The target is a double-stranded DNA-binding domain-containing protein from Sarcocystidae, and the binder is an antibody Fv. All structures and binding outcomes here are computational predictions; none comes from an assay.

Target sequence: MQPEEFAAAARGGFGGDAEKAKAAEAQEAMRQQMEEQRRIMLRAVLTPEAQERLHRIQLVKADKAREVETLILQSAQRGRIADKVDEATLIELLQQTSAATAAKNQPKVTVRLGL

Starting Fv: VH: EVQLQQSGPELVKPGASVKMSCKASGYTFTSSIIHWVKQKPGQGLEWIGYINPKNGDTKYNEKFKGKATLTSDKSSSTAYMELSSLTSEDSAVYYCARIPLFDYWGQGTLVTVSA VL: DIVMTQSPATLSVTPGDRVSLSCRASQSVDNVLHWYRQKSHESPRLLIKYADKRESGIPSRFSGSGSGSDFTLSINSVEPEDVGVYYCQNDWNDPTTFGSGTKLEIK

Backbone model:
Amino acid sequence: MQPEEFAAAARGGFGGDAEKAKAAEAQEAMRQQMEEQRRIMLRAVLTPEAQERLHRIQLVKADKAREVETLILQSAQRGRIADKVDEATLIELLQQTSAATAAKNQPKVTVRLGL
Amino acid sequence: EVQLQQSGPELVKPGASVKMSCKASGYTFTSSIIHWVKQKPGQGLEWIGYINPKNGDTKYNEKFKGKATLTSDKSSSTAYMELSSLTSEDSAVYYCARIPLFDYWGQGTLVTVSA
Amino acid sequence: DIVMTQSPATLSVTPGDRVSLSCRASQSVDNVLHWYRQKSHESPRLLIKYADKRESGIPSRFSGSGSGSDFTLSINSVEPEDVGVYYCQNDWNDPTTFGSGTKLEIK
Repeated sequence: MQPEEFAAAARGGFGGDAEKAKAAEAQEAMRQQMEEQRRIMLRAVLTPEAQERLHRIQLVKADKAREVETLILQSAQRGRIADKVDEATLIELLQQTSAATAAKNQPKVTVRLGL
Repeated sequence: EVQLQQSGPELVKPGASVKMSCKASGYTFTSSIIHWVKQKPGQGLEWIGYINPKNGDTKYNEKFKGKATLTSDKSSSTAYMELSSLTSEDSAVYYCARIPLFDYWGQGTLVTVSA
Repeated sequence: DIVMTQSPATLSVTPGDRVSLSCRASQSVDNVLHWYRQKSHESPRLLIKYADKRESGIPSRFSGSGSGSDFTLSINSVEPEDVGVYYCQNDWNDPTTFGSGTKLEIK
């Protein structure tokens, strides 16, 4: 963020396009940083074979892949994973995973990453 | 098919010890921690502790320190729990479980402590 | 230790009823809360993990909601096979702790 752009956004009651562009850039940078951290953490808890399998599933069933990734990371953060998740364990988990979210948890807002 | 097969019922005298087993099959034994859970007749569930079969690390509910000892044997894919200095308060069904990333429970081992 | 309080202790219903089972934690457990059902003479079975993630093979009539310290398991049309005791589990810290259970009965 350039100081001049920040100052212009702060002063411009009219500068809506520049202010929106700067806010969108900051949100995109934050999103990219969070995705990088997620990727680093997943690499630490998955074997290479499991990572490759999960990447292939992400290409065809992105929502399911994301859900399983989240479950693995949550379990790892709670100390509930004995060893790196191998391909066989990943396949077992994919067979047992489903989403149970109620419809009213989907407001008309954009994707969660754009919050 | 994933299974946790527990040893049969035990009838024991107060002051004795009992060692029960939980044999795992259908998955990589060292990839998941094994929880142990107590349930007295007609009552709720109580967590005893877990063992990490990869390295033998254990975590105990403080209430069960000195009462329960958790071990495992990689070569037989079996987890064990020993209960010492038995009293009538130890009469219960004891479960081994691979939860909550997965949902696999043993069938339970009934321990009856009879004076 | 985090105390998990379930209510009601017993719930008697007619098939087809919508029911809600309450679980309250003595302090925040974020979303690290799981729900089990135990039928008579059986091992517990996982229904919902992490507050709202339904386990594979669990019918869609079961749903979970809540975060922090207040959680609800909902069954939107009770079936006769839903008879059993329902337990919530705090898994946010050690020791992991279970609620005292809600017994679901069919009239």

The site spans two helical stretches of the target and the loop between them. The helices present Leu71, Gln74, Ser75 and Arg78, then Thr89, Glu92, Leu93 and Gln96, while the loop carries Arg80, Ala82 and Asp83. Binder residues are marked VH or VL and numbered sequentially along each chain.

## Step 1

VH Leu101→Ile + VL Arg54→Leu + VL Trp92→Asp probably leaves the binder holding the target about as tightly. In CDR-H3, isoleucine covers target Leu71, Ser75 and Leu93, as leucine does. VL Asp92 gains a salt bridge to target Arg78, while VL position 54 loses a backbone hydrogen bond to target Ser98. These effects may cancel, and the starting Fv remains the working design.

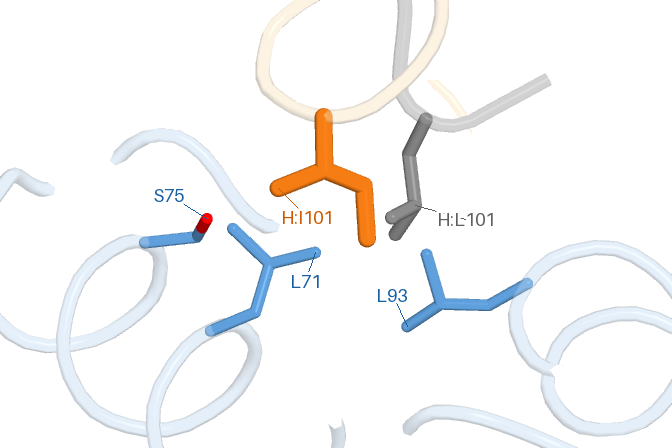
VH Leu101→Ile beside target Leu71, Ser75 and Leu93, with the old side chain gray, the new one orange and target residues blue. These views use one predicted model apiece and draw its polar contacts as dashes; the text follows the consensus of the predictions, so the two can differ.

## Step 2

With VH Ile33→Leu, the binder is predicted to bind more readily. Both side chains lie against target Arg80 and Ala82 from CDR-H1, and elsewhere VH Tyr104 stops packing against target Gln96. The contacts do not explain the gain, though leucine's branching may fit the loop better. The mutation enters the working design.

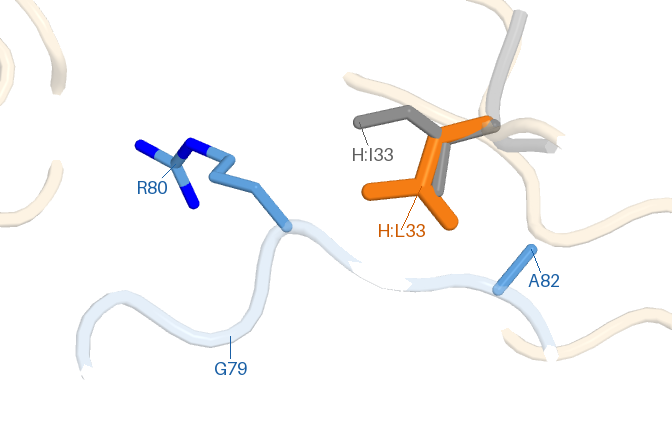
VH Ile33→Leu with target Gly79, Arg80 and Ala82.

## Step 3

For VH Arg98→Ser + VL Asp30→Ser + VL Asp91→Arg, the computed verdict is a severely impaired binder. No reliable pose emerges. VL Asp30 has no steady contact to lose, but the other mutations remove two salt-bridge partners: VH Arg98 for target Glu92, and VL Asp91 for target Arg80. An arginine facing Arg80 could also repel it. The set is discarded.

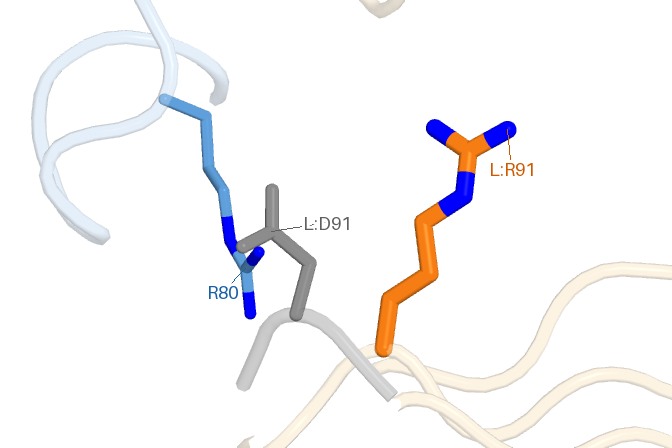
VL Asp91→Arg with target Arg80.

## Step 4

The binder carrying VH Leu33→Phe is expected to underperform the working design. The ring keeps the contacts with target Arg80 and Ala82 and also reaches Ile81. Touching more of the loop does not help, perhaps because a rigid aromatic fits it less comfortably. Leucine stays.

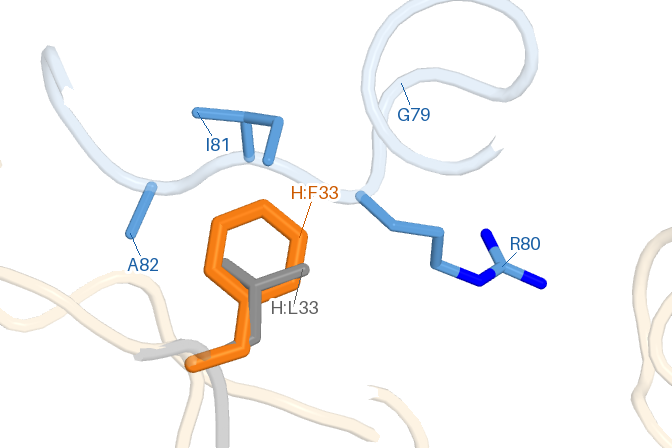
VH Leu33→Phe with target Gly79, Arg80, Ile81 and Ala82.

## Step 5

VH Ile99→Leu + VL Arg54→Leu + VL Thr96→Ile probably tightens binding. In this comparison, neither VH position 99 nor VL position 54 makes steady target contact before or after. In CDR-L3, VL Thr96 only grazes target Arg80, whereas isoleucine packs against it. Arginine's hydrocarbon stem can suit a nonpolar neighbour, but no mutation is isolated here. All three are carried forward.

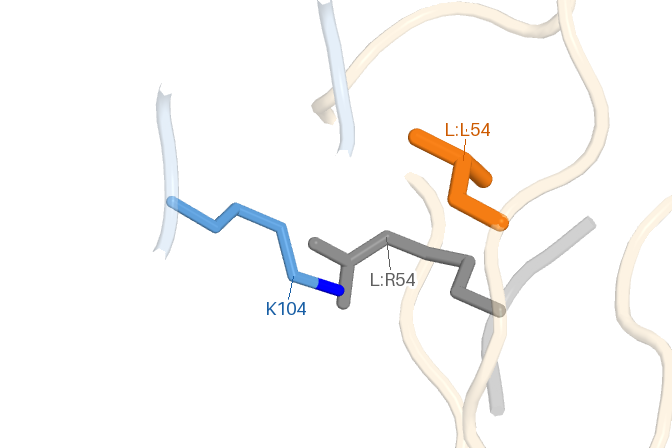
VL Arg54→Leu with target Lys104.

## Step 6

After VL Asp91→Gln, the modelled binder binds far less readily. The aspartate forms salt bridges with both target Arg78 and Arg80, plus a backbone hydrogen bond to Arg78. Glutamine offers only packing and a backbone hydrogen bond at Arg80. VL Val32 also loses Arg78, and new contacts from VL Lys53 and VL Trp92 do not compensate. The paired arginines appear to need this negative charge, so aspartate is retained.

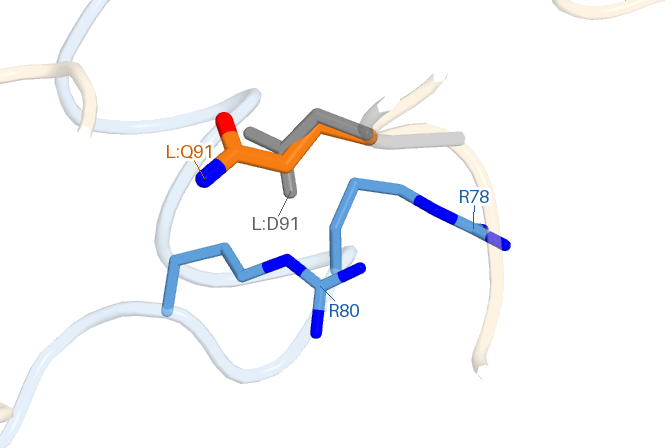
VL Asp91→Gln with target Arg78 and Arg80.

## Step 7

The prediction for VH Asn52→Asp is a greatly weakened binder. In CDR-H2, asparagine hydrogen-bonds to the backbone of target Ala82; aspartate still rests against that residue but loses the bond. The likely explanation is that asparagine's amide can donate a hydrogen bond and a carboxylate cannot. The mutation is dropped.

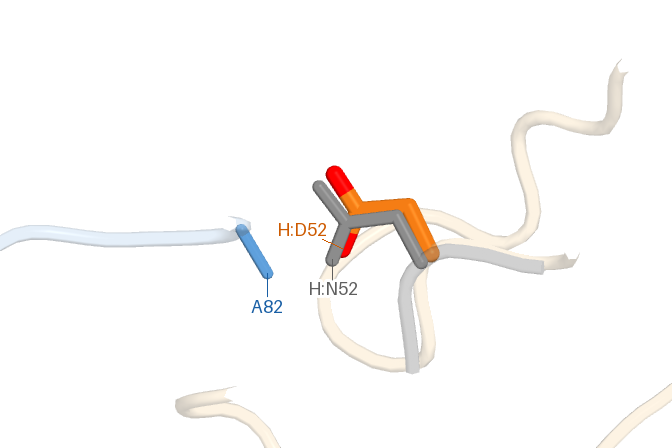
VH Asn52→Asp with target Ala82, the old binder laid onto the new pose.

## Step 8

Carrying VH Phe102→Asn + VH Tyr104→Arg + VL Ile96→Tyr, the binder is predicted to fall far behind the working design. VH Phe102 covers target Thr89, Glu92 and Leu93; asparagine gains a hydrogen bond to Glu92 but gives up Thr89. VH position 104 loses its hydrogen bond to target Gln96, while VL Tyr96 still lies against target Arg80. Removing two aromatics from CDR-H3 is a plausible cause, and nothing is kept.

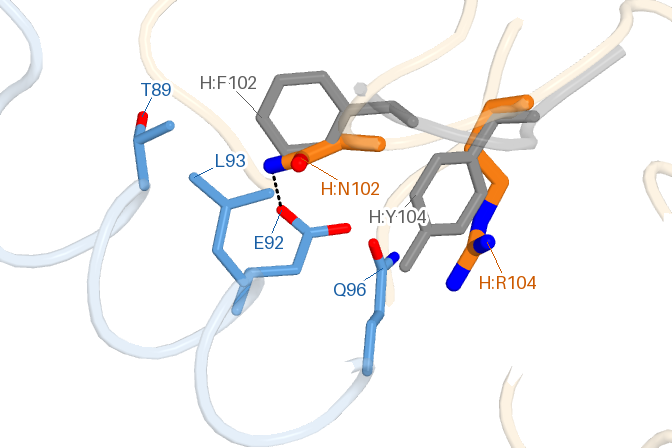
VH Phe102→Asn + VH Tyr104→Arg with target Thr89, Glu92, Leu93 and Gln96.

## Step 9

VH Tyr50→Ser + VH Phe102→Trp + VL Glu55→Thr probably leaves binding about the same. Tryptophan covers target Thr89, Glu92 and Leu93 as phenylalanine does, suggesting room for either ring. The other two positions are marginal contacts at most. The pose shifts, giving VL Trp92 a backbone hydrogen bond to target Arg78 but bringing VH Lys59 near the like-charged target Arg80. The working design is unchanged.

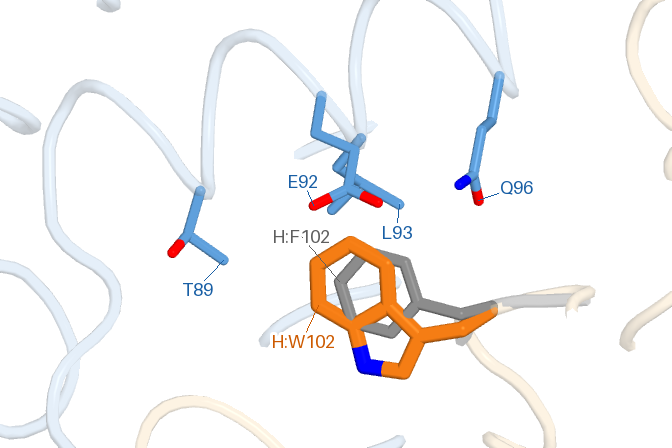
VH Phe102→Trp with target Thr89, Glu92, Leu93 and Gln96, the old binder laid onto the new pose.

## Step 10

With VL Tyr50→Leu, predicted binding drops sharply. This CDR-L2 tyrosine lies across target Leu71, Gln74 and Arg78 and hydrogen-bonds to Ser75 and Arg78. Leucine merely brushes Leu71 and Gln74. The helix seems to favor a broad ring with a polar tip, and tyrosine stays.

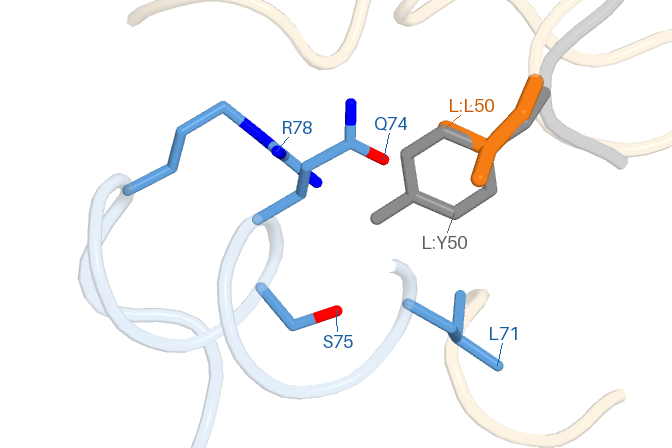
VL Tyr50→Leu with target Leu71, Gln74, Ser75 and Arg78.

## Step 11

VH Thr28→Leu + VL Tyr50→Leu + VL Asp91→Ile is computed to be a much poorer binder. The complex has no dependable pose. VH Thr28 only skims target Asp86, but the VL mutations remove the tyrosine on the helix and the charge paired with target Arg78 and Arg80. Single mutations at both VL positions are already costly, which makes them the likely causes. The set is discarded.

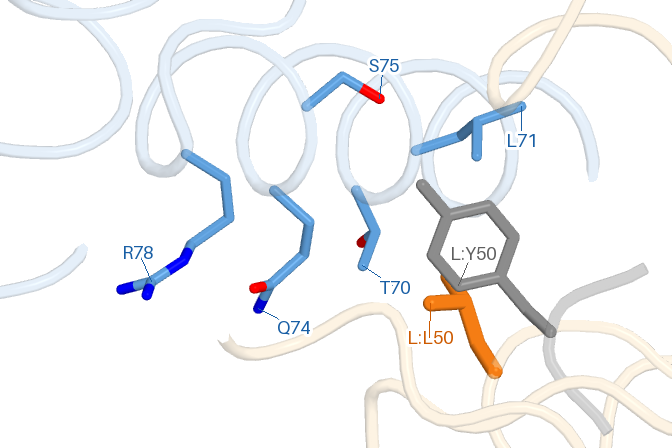
VL Tyr50→Leu with target Thr70, Leu71, Gln74, Ser75 and Arg78.

## Step 12

The binder carrying VL Asp94→Asn is expected to outperform the working design. A salt bridge to target Arg80 becomes a hydrogen bond, while VL Trp92 and VL Asn93 gain backbone hydrogen bonds to target Arg78 and Arg80, respectively. With VL Asp91 already supplying a countercharge, a neutral amide may let CDR-L3 settle more favorably. The mutation is carried forward.

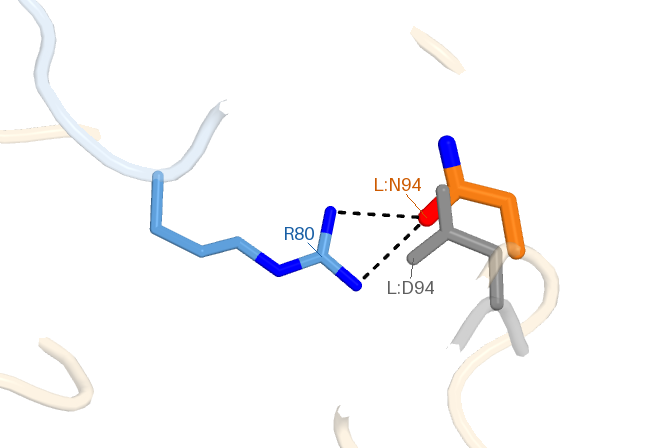
VL Asp94→Asn with target Arg80.

## Step 13

VH Tyr27→Arg + VH Ser32→Thr + VH Asn52→Asp probably loosens binding greatly. The two CDR-H1 positions touch the target lightly at most, and VH Asp52 again misses the hydrogen bond to target Ala82. VH Thr28 gains contacts with target Ala88, Thr89 and Glu92, but VH Arg98 loses its salt bridge, and packing thins at target Leu71 and Ser75. Given step 7, VH Asp52 could account for much of the loss. None is kept.

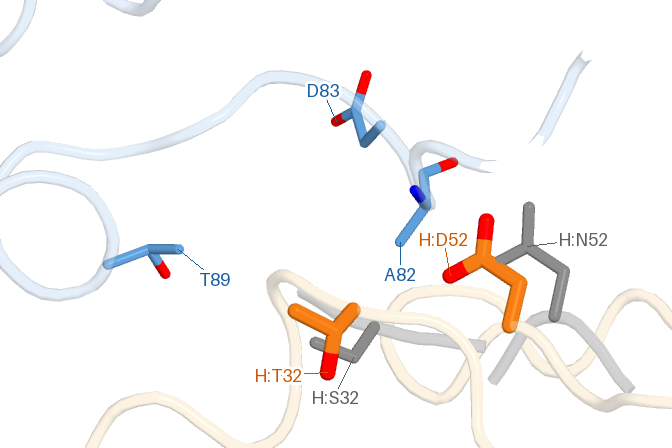
VH Asn52→Asp + VH Ser32→Thr with target Ala82, Asp83 and Thr89.

## Step 14

With VH Pro100→Phe, the binder is predicted to bind less readily. Proline sits lightly by target Ser75 and Arg80, and phenylalanine packs against Arg80. Contacts with target Arg78 pass from VL Trp92 to VL Tyr50 and VL Asp91. That exchange does not clearly explain the decline; proline may help hold CDR-H3 in shape, and it stays.

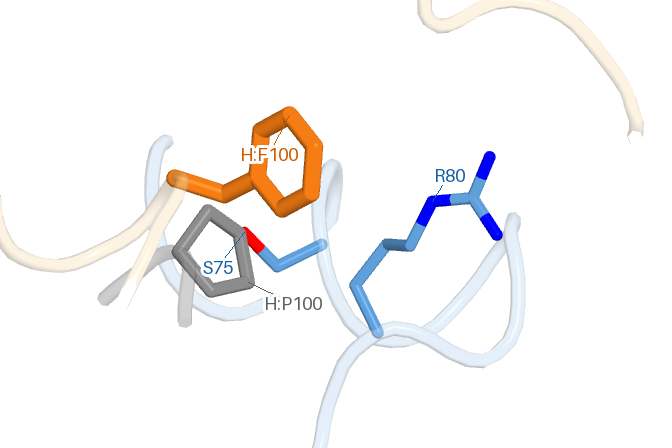
VH Pro100→Phe with target Ser75 and Arg80.

## Step 15

For VH Arg98→Lys, the computed verdict is a weaker binder. Lysine preserves the charge but not the salt bridge to target Glu92, and VH Leu101 loses target Leu71 and Ser75. Arginine's reach and forked head may both secure the bridge and position CDR-H3. Arginine is retained.

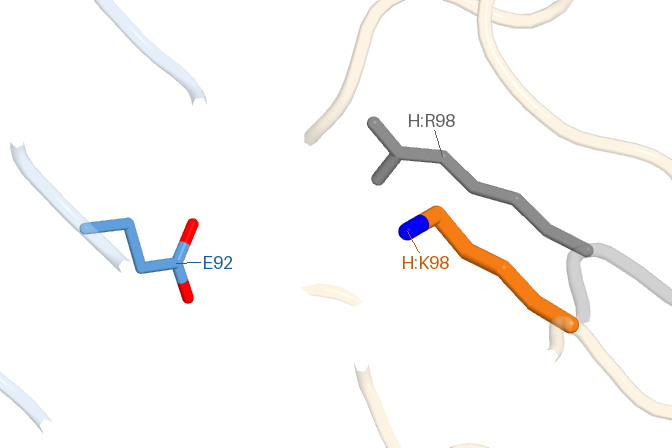
VH Arg98→Lys with target Glu92.

## Step 16

Carrying VH Leu101→Arg + VL Lys49→Ser + VL Tyr50→Phe, the binder is expected to trail the working design by a wide margin. VH Arg101 keeps target Leu93 and a hydrogen bond to Gln96 but loses Leu71 and Ser75. The framework residue VL Ser49 also lets go of Leu71, and VL Phe50 loses Gln74 and the hydrogen bond to Ser75. The pose shifts, and VL Trp92 leaves target Arg78. Uncovering Leu71 probably contributes, although the three effects cannot be separated. The set is dropped.

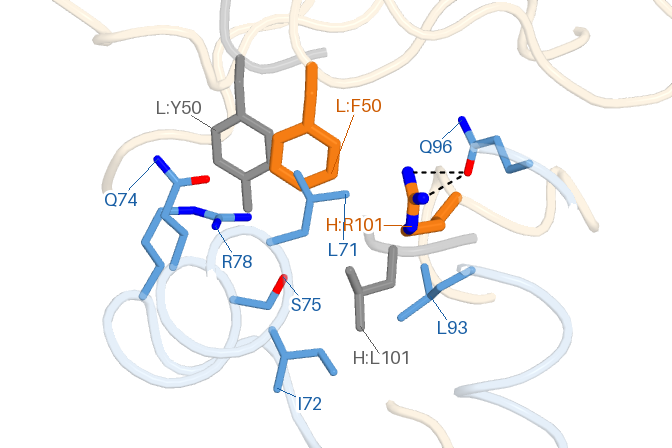
VH Leu101→Arg + VL Tyr50→Phe with target Leu71, Ile72, Gln74, Ser75, Arg78, Leu93 and Gln96.

## The resulting design

The best design is that of step 12, carrying VH Ile33→Leu + VH Ile99→Leu + VL Arg54→Leu + VL Asp94→Asn + VL Thr96→Ile. It is predicted to bind far better than the starting Fv, with moderate confidence in the modelled interface.

Final Fv: VH: EVQLQQSGPELVKPGASVKMSCKASGYTFTSSLIHWVKQKPGQGLEWIGYINPKNGDTKYNEKFKGKATLTSDKSSSTAYMELSSLTSEDSAVYYCARLPLFDYWGQGTLVTVSA VL: DIVMTQSPATLSVTPGDRVSLSCRASQSVDNVLHWYRQKSHESPRLLIKYADKLESGIPSRFSGSGSGSDFTLSINSVEPEDVGVYYCQNDWNNPITFGSGTKLEIK

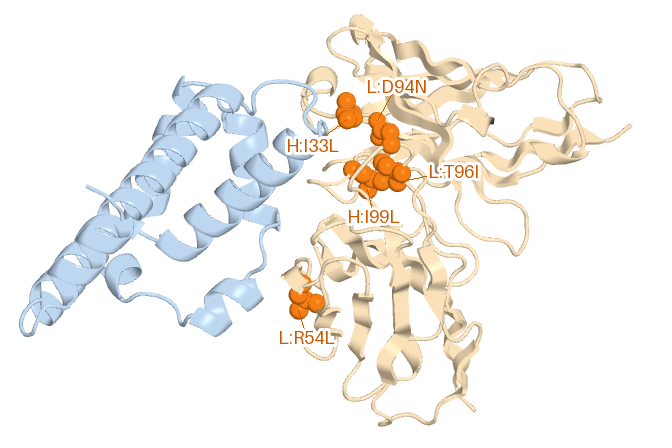
The whole final complex, with the target pale blue, the binder pale orange and side chains that differ from the start as orange spheres.

## What the target wants

At the target's loop, the predictions favor aspartate at VL 91 for Arg80, supported by neutral asparagine at VL 94 and, less certainly, isoleucine at VL 96. They favor leucine at VH 33 and asparagine at VH 52 for Ala82, with VH Lys54, never varied, pairing with target Asp83.

On the helices, they favor tyrosine at VL 50, arginine at VH 98 for target Glu92, and nonpolar cover for target Leu71 and Leu93. Judging only from combined mutations, leucine or isoleucine suits VH 101, and phenylalanine or tryptophan suits VH 102.

The predictions argue against removing the charge at VL 91, placing aspartate at VH 52 or leucine at VL 50, swapping VH Arg98 for lysine, and putting phenylalanine at VH 33 or VH 100.